# Substitutions in a minibinder against an IS200-like transposase

The target was the transposase IS200 like protein from Planctomycetia.

Target sequence: MPRPPRADEAGGLYHALNRANMRAEIFRKPEDYEAFERILAEGLELCEVELYSYQLMPNHYHLVLRPLADGEMSRFMGWVGGTHTMRRG

Starting binder sequence: MSKEIYTRAGFFLYDDVSLADVIRHAAAIVREDGLTPLDGVITKKDKPPGRLRIWMDEDGELFAELTTADGETETEEIDPDEPNFEFDLEILEQ

Backbone model:
């Protein structure tokens, strides 16, 4: 393999930005932020990733991540996005 | 004038990552976003948590302020493109 995909390579450092839904605020009250932080913590238990930092803002968020095995960033981001959608409220 | 938007942030310092690297990557996001100071808890396993604040001033200069659990504070100017800055306070408890 002369060049593996950069988006999900083990040991790489990735800046993940979520702005997919621009219609509404992602976080409106402190409880929304706290719920998302719990989702991050759960994802870190389930996936082999290091989360250097997270930055949560009303309309978007940034994560700085280092996957420790191939595919783990995608798995983590799928967990976070899917779980956040399921638990909204 | 400062504009404060409610945000939440956190930082994690792993054994195989330097504090300078955590800060420089976060500072690059502050530079790109330009909207708010980034302020949150920095956590290292088995250590008391600290606070980390990163912001850009009116001249476009980036700064980071580390506060330990004991309340000791150090502020440094950050260049995310040249990661050779250091904080002595990372471990004022040493």

All structures and binding outcomes here were computed, and none was measured in an experiment.

## Candidate 1: Y6->R, F12->Y and H25->Y

Substituting Y6->R, F12->Y and H25->Y in the starting binder improved predicted binding. In the binder's first helix, H25 had touched only target L13, whereas the larger Y25 also reached Y52 and V64. In its first strand, Y12 kept the phenylalanine's packing against target L51 and Y54 and its backbone hydrogen bond to Y52. Binder loop residue R6 lost the packing against target P30 and Y33 but retained a backbone hydrogen bond to Y33.

The wider reach of Y25 may have helped, although no substitution was tested alone. This candidate became the parent sequence.

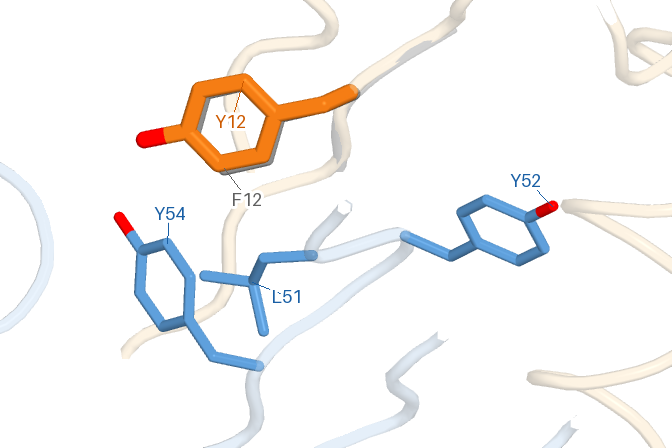
Binder F12->Y beside target L51, Y52 and Y54, with the old side chain gray, the new one orange and target residues blue. Here and below, any dashes link polar atoms that lie close in one sampled model; some don't hold up in repeat predictions, and the text doesn't count them.

## Candidate 2: R8->M, A9->M and Y12->M

Together, R8->M, A9->M and Y12->M were predicted to destabilize the complex severely. In the parent's first strand, R8 had formed a salt bridge with target E37, A9 had grazed target Y54, and Y12 had rested against target L51 and Y54. Methionine offers neither a charge nor a flat ring, which may have mattered, but the candidate could not be placed reliably on the target. The parent was kept.

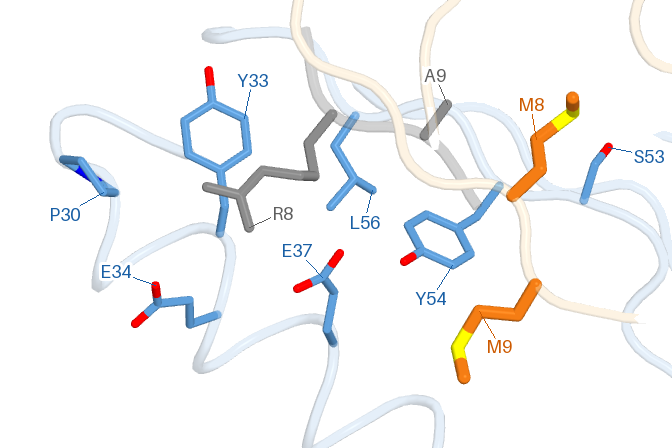
Binder R8->M and A9->M, overlaid on the parent's pose near target Y33, E34, E37, Y54 and L56.

## Candidate 3: T7->V, R8->Y and L35->R

Predicted binding was essentially unchanged by T7->V, R8->Y and L35->R. Binder Y8 gave up the salt bridge to target E37, but kept the backbone hydrogen bond to L56 and lay against P30, Y33 and L56. In the binder's loops, V7 only brushed target M57 and R35 lost steady contact with it. New packing elsewhere, including binder T36 against M57, may have compensated. The parent stayed.

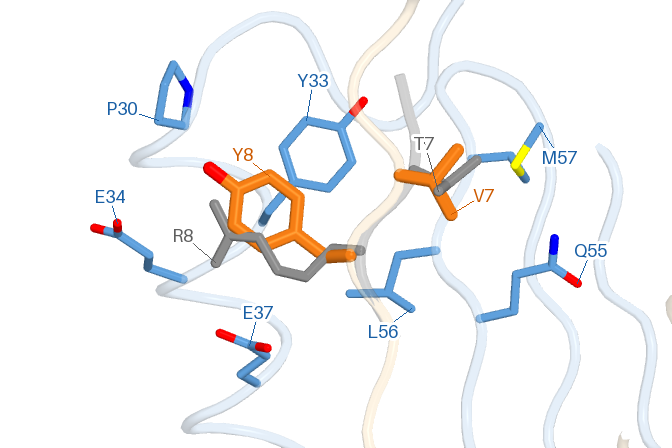
Binder R8->Y and T7->V near target P30, Y33, E37, L56 and M57.

## Candidate 4: D16->E and Y25->M

With D16->E and Y25->M, the modelled interaction became much weaker. Binder loop residue E16 preserved the salt bridge to target R66 and added packing against it. Binder M25 still met target L13 and V64 but no longer Y52. Losing an aromatic ring or lengthening the acid could have been responsible, though these modest contact changes hardly explained so large a drop. Neither was retained.

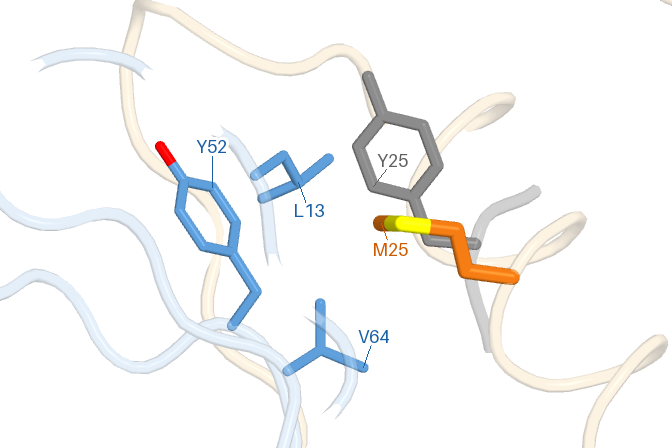
Binder Y25->M facing target L13, Y52 and V64.

## Candidate 5: R8->Y and D16->E

The predicted effect of pairing R8->Y with D16->E was strongly negative. Binder Y8 again traded its salt bridge for contact with target P30, and binder T7 lost its packing against target M57. Binder E16 engaged target R66 while remaining near the like charge of E50.

Because R8->Y had been tolerated in candidate 3 and D16->E appeared in both subsequent losses, the longer acid was the likelier cause, although it was never isolated. The parent was unchanged.

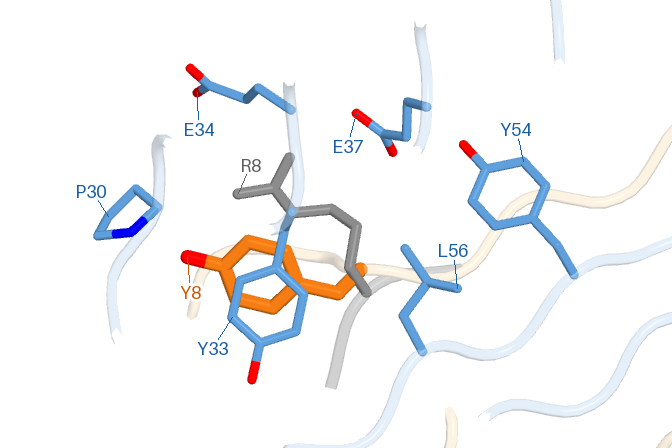
Binder R8->Y among target P30, Y33, E34, E37, Y54 and L56.

## Candidate 6: A9->P and D16->Y

A9->P and D16->Y were predicted to be very harmful, and were discarded. No dependable bound structure emerged. Proline lacks a backbone amide hydrogen and may have distorted the binder's first strand between R8 and G10, which both hydrogen-bonded to the target's backbone. Tyrosine at binder position 16 also removed the charge that had paired with target R66.

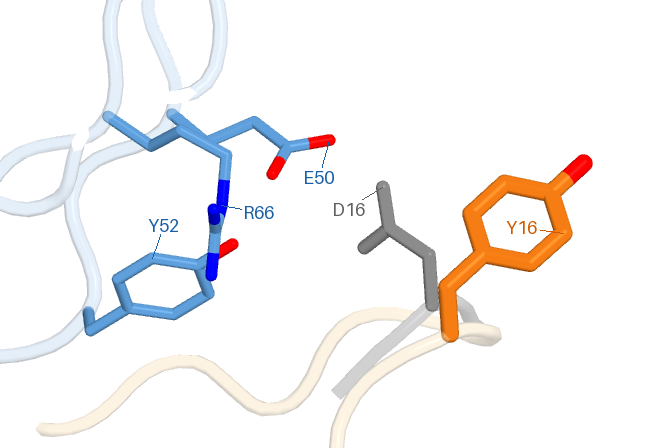
Binder D16->Y near target E50, Y52 and R66.

## Candidate 7: F11->H and L38->K

Introducing F11->H and L38->K sharply reduced predicted binding and left the binder's placement uncertain. Previously, F11 in its first strand had packed against target S53, and L38 in its second strand against target Q55. Both replacements were more polar, so they may have disrupted this packing or the binder's own fold. The parent was retained.

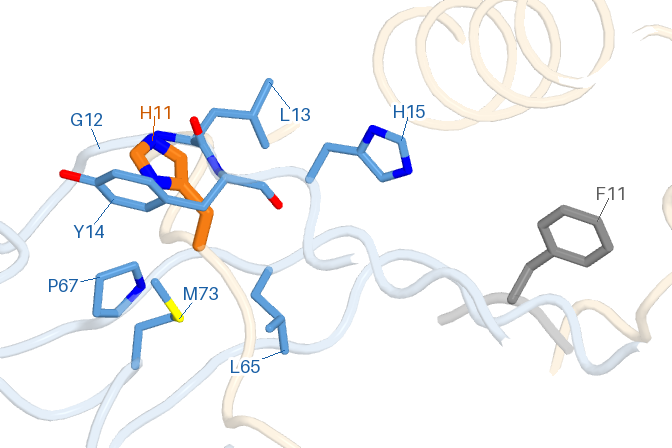
Binder F11->H superimposed on the parent's pose, with target residues including L13, H15, L65 and M73.

## Candidate 8: R6->Y, Y25->H and T68->D

The combination of R6->Y, Y25->H and T68->D was predicted to be harmless but brought no gain. Binder Y6 recovered its packing against target P30 and Y33, while binder H25 touched target L13 and Y52 but not V64. Position 68, in the binder's fourth strand, made no lasting target contact either way. A gain at position 6 may have offset a loss at 25. The parent remained in place.

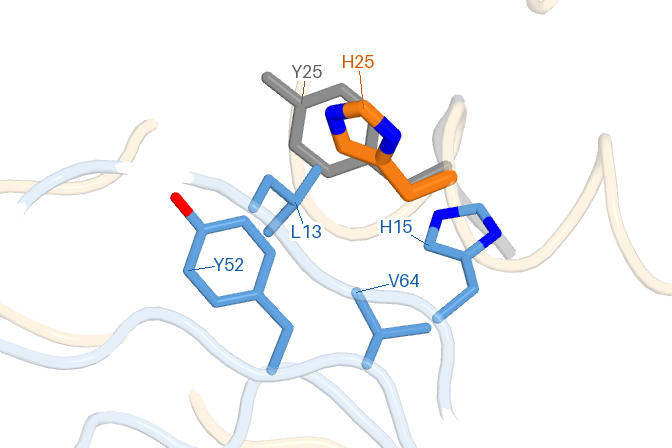
Binder Y25->H beside target L13, H15, Y52 and V64.

## Candidate 9: R6->Y and L35->I

R6->Y and L35->I were predicted to stabilize the complex. Binder Y6 again settled against target P30 and Y33, this time with Y25 still in the binder's helix. Proline and tyrosine rings offer broad surfaces that suit an aromatic partner. Binder I35 met target M57 as leucine had, and binder I5 gained packing against target P58.

Having tyrosines at both 6 and 25 plausibly helped, but the differently branched I35 could also have contributed. This candidate became the new parent sequence.

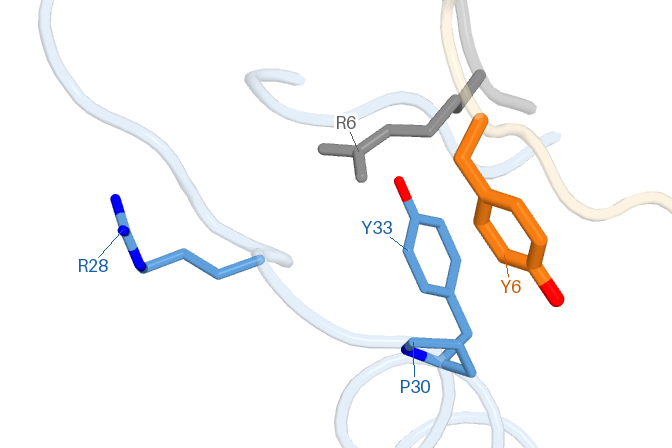
Binder R6->Y next to target R28, P30 and Y33.

## Candidate 10: Y6->M, Y14->H and D16->R

The modelled interaction weakened greatly with Y6->M, Y14->H and D16->R, all in binder loops. M6 kept the tyrosine's contacts, whereas H14 lost packing against target L51 despite still hydrogen-bonding to its backbone. R16 put a positive charge near target R66, and binder R8 lost a salt bridge to target E34. Repulsion and poorer packing were both plausible causes, and the candidate was dropped.

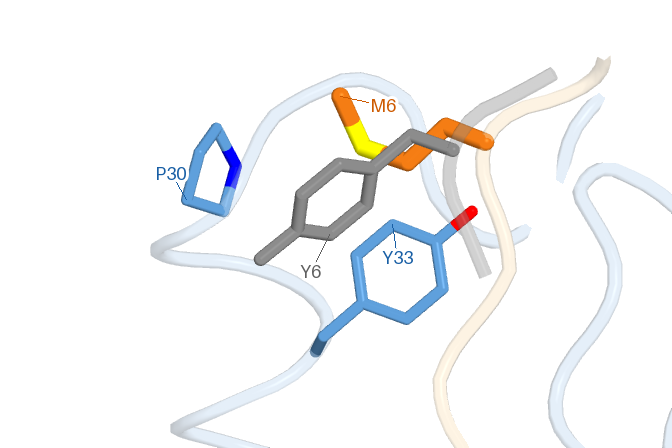
Binder Y6->M against target P30 and Y33.

## Candidate 11: D33->N and L89->D

Predicted binding was reduced by D33->N and L89->D. In the binder's first helix, D33 had hydrogen-bonded to target H60 and H62, but N33 only skimmed H15 and H62. A carboxylate generally accepts hydrogen bonds more strongly than a neutral amide, which may explain the loss. Binder loop position 89 had no stable target contact before or after. The parent was kept.

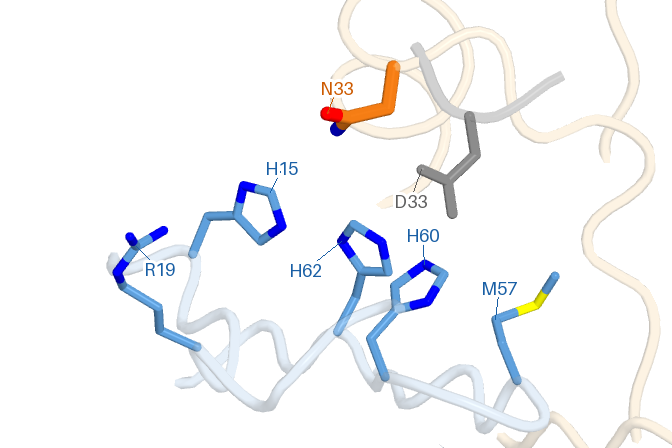
Binder D33->N near target H15, R19, M57, H60 and H62.

## Candidate 12: Y12->F and I91->L

Y12->F and I91->L had a roughly neutral predicted effect. Binder F12 reproduced the packing against target L51 and Y54 and the backbone hydrogen bond to Y52, suggesting that the tyrosine's hydroxyl was dispensable. Binder loop position 91 remained without a steady target partner. Neither substitution was carried forward.

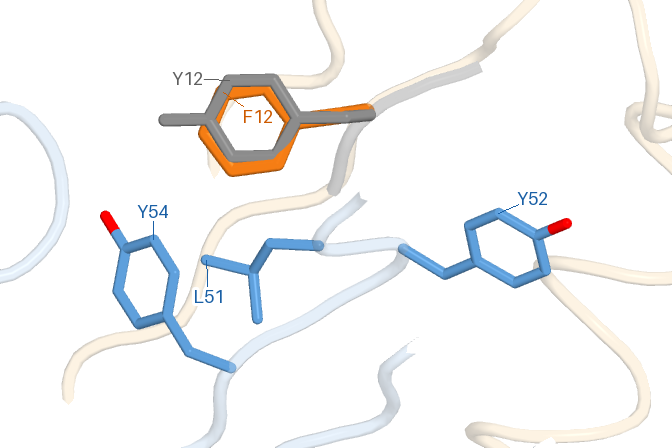
Binder Y12->F beside target L51, Y52 and Y54.

## Candidate 13: Y12->F, D88->M and L89->D

Combining Y12->F, D88->M and L89->D left predicted binding about the same, so the parent stayed. Binder F12 again preserved its contacts, and loop positions 88 and 89 did not steadily engage the target. The tolerance of L89->D here pointed to D33->N as the probable cause of the loss in candidate 11.

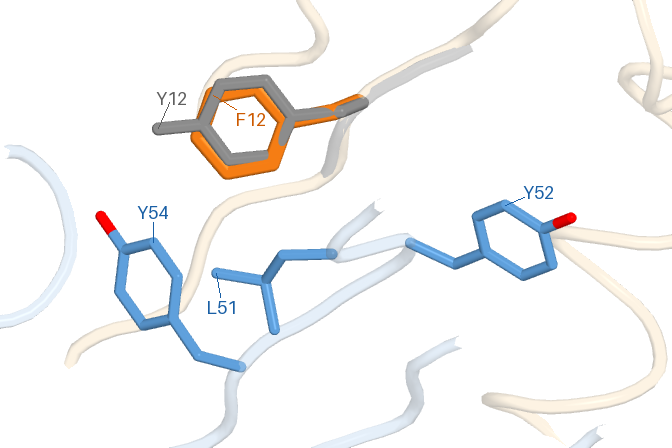
Target L51, Y52 and Y54 around the binder's Y12->F substitution.

## Candidate 14: Y6->Q and Y12->E

Y6->Q and Y12->E were predicted to destabilize the complex heavily, and no trustworthy arrangement of the two chains was obtained. The binder lost the rings that had covered target P30 and Y33 at one end of its first strand and target L51 and Y54 at the other. Flexible polar side chains probably suited those largely nonpolar surfaces poorly. Both substitutions were rejected.

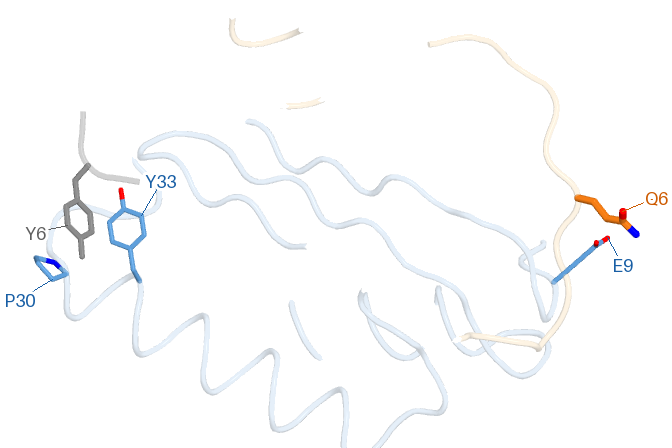
Binder Y6->Q overlaid on the parent's pose, with target E9, P30 and Y33.

## Candidate 15: K3->P, G40->V and I91->L

Predicted binding fell steeply with K3->P, G40->V and I91->L, and the binding geometry became uncertain. None of these binder positions had consistently touched the target, so contacts offered no explanation. Since I91->L had been tolerated earlier, valine may have crowded the second strand, or proline may have constrained the N-terminal loop. The parent was retained.

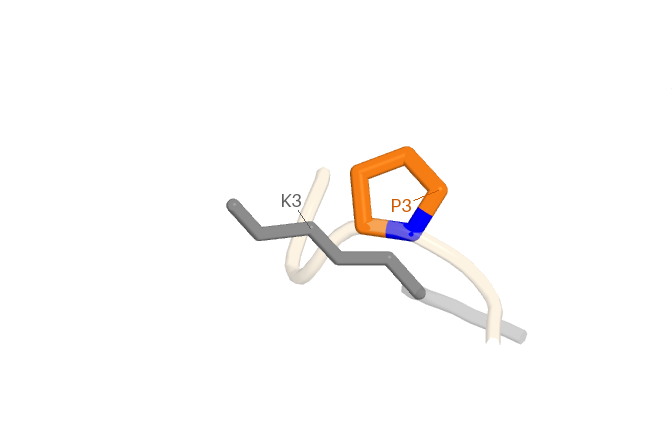
Binder K3->P, with no target residue near enough to be shown.

## Candidate 16: F11->L, Y12->F and D88->M

F11->L, Y12->F and D88->M were together predicted to be highly harmful. Binder F11 had packed against target S53, whereas L11 only grazed Y52 and S53. Binder F12 kept its contacts and M88 made no lasting ones, but Y6 slipped off target P30. As Y12->F and D88->M had been tolerated in candidate 13, losing the ring at position 11 was the most likely cause. The candidate was set aside.

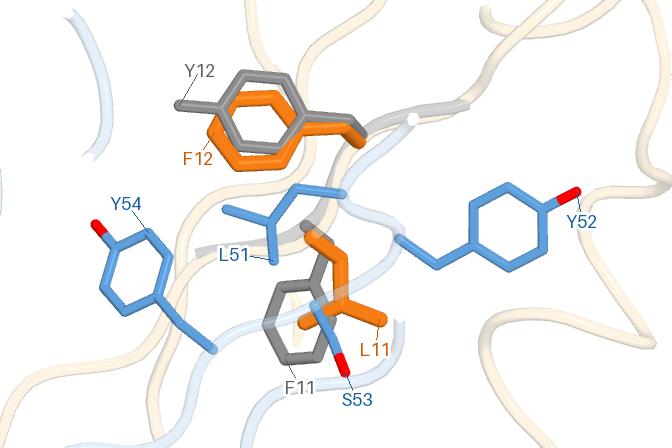
Binder Y12->F and F11->L along target L51, Y52, S53 and Y54.

## Candidate 17: T7->V and G10->A

After T7->V and G10->A, the modelled interaction was far weaker. Binder V7 gained packing against target M57, and binder A10 pressed against target Y54 while keeping its backbone hydrogen bond. However, binder Y6 lost target P30, and binder R8 lost its salt bridge to target E34 and its packing against L56.

T7->V had been tolerated in candidate 3, suggesting that even a methyl group at position 10 could shift the strand at its neighbors' expense. The parent stayed.

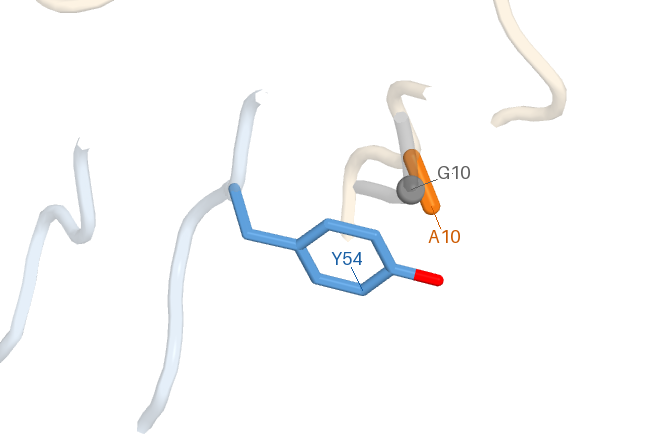
Binder G10->A against target Y54.

## Candidate 18: Y6->K and F11->Y

The predicted effect of Y6->K with F11->Y was negative. Binder K6 kept the backbone hydrogen bond to target Y33 but lost the packing against P30 and Y33, much as arginine had. Binder Y11 still met target S53, while binder R8 lost its salt bridge to target E34. The missing ring at position 6 was a plausible cause, though the added hydroxyl at 11 could not be excluded. Neither was adopted.

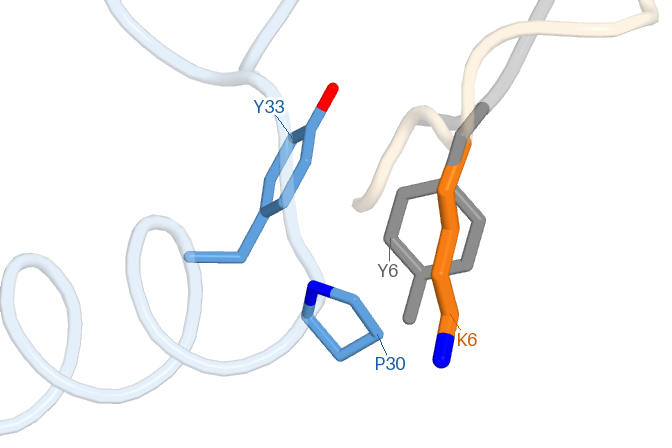
Binder Y6->K beside target P30 and Y33.

## Candidate 19: A9->V, G10->Y and D16->N

A9->V, G10->Y and D16->N greatly reduced predicted binding, leaving no reliable complex to inspect. Binder G10 had paired with the backbone of target Y54, where a bulky tyrosine probably could not fit. The effects of enlarging binder A9 and neutralizing D16 could not be separated from this. The parent was kept.

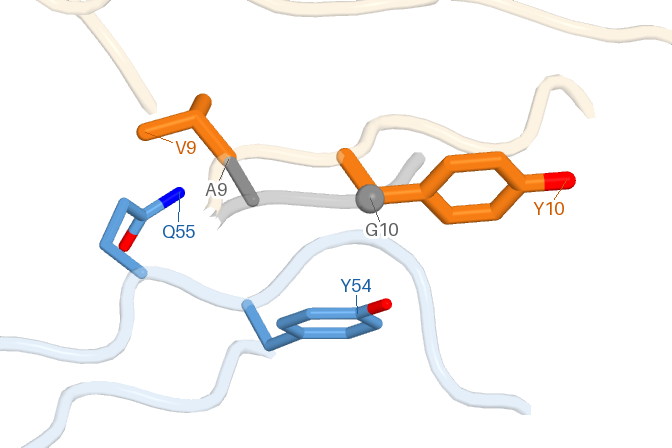
Binder G10->Y and A9->V near target Y54 and Q55.

## The final design

Candidate 9 was the best overall, with predicted binding far better than that of the starting design. It carried F12->Y, H25->Y and L35->I, position 6 having returned to tyrosine.

Final binder sequence: MSKEIYTRAGFYLYDDVSLADVIRYAAAIVREDGITPLDGVITKKDKPPGRLRIWMDEDGELFAELTTADGETETEEIDPDEPNFEFDLEILEQ

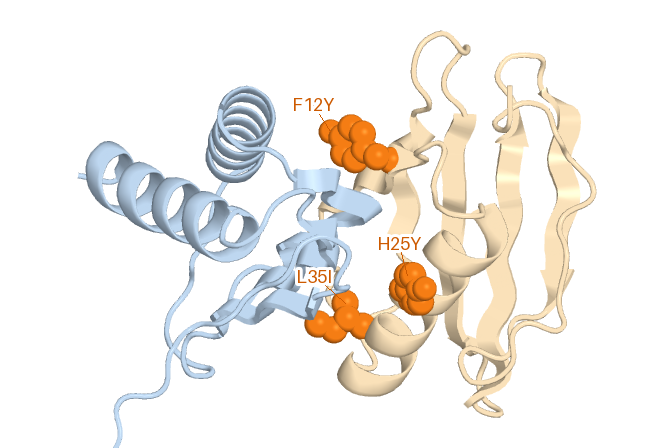
The final complex, with the target pale blue, the binder pale orange and the side chains changed from the start as orange spheres.

## What this target wants from a binder

The predictions favored a binder strand whose positions 8, 10 and 12 paired with the backbone of target L56, Y54 and Y52, with glycine at 10. Around it they favored aromatic side chains: Y6 against target P30 and Y33, F11 against target S53, tyrosine or phenylalanine at 12 against target L51 and Y54, and Y14 against target E50, L51 and Y52. Binder R8 complemented target E34 and E37, although tyrosine was tolerated there in one combination.

Beyond the strand, the preferred design placed Y25 across target L13, Y52 and V64, and an acidic D33 at target H60 and H62. Nonpolar binder residues I29, I35 and L38 covered the surface around target H15, Q55 and M57. Every candidate that replaced binder D16, near target E50 and R66, fared much worse, though always with other substitutions present.

The predictions argued against adding a side chain at binder position 10, putting proline in the pairing strand, removing the rings at 11 and 12, or neutralizing D33. These preferences were inferred from combined substitutions, which also showed that extra contacts did not guarantee better predicted binding and that positions outside the interface were not always safe to change.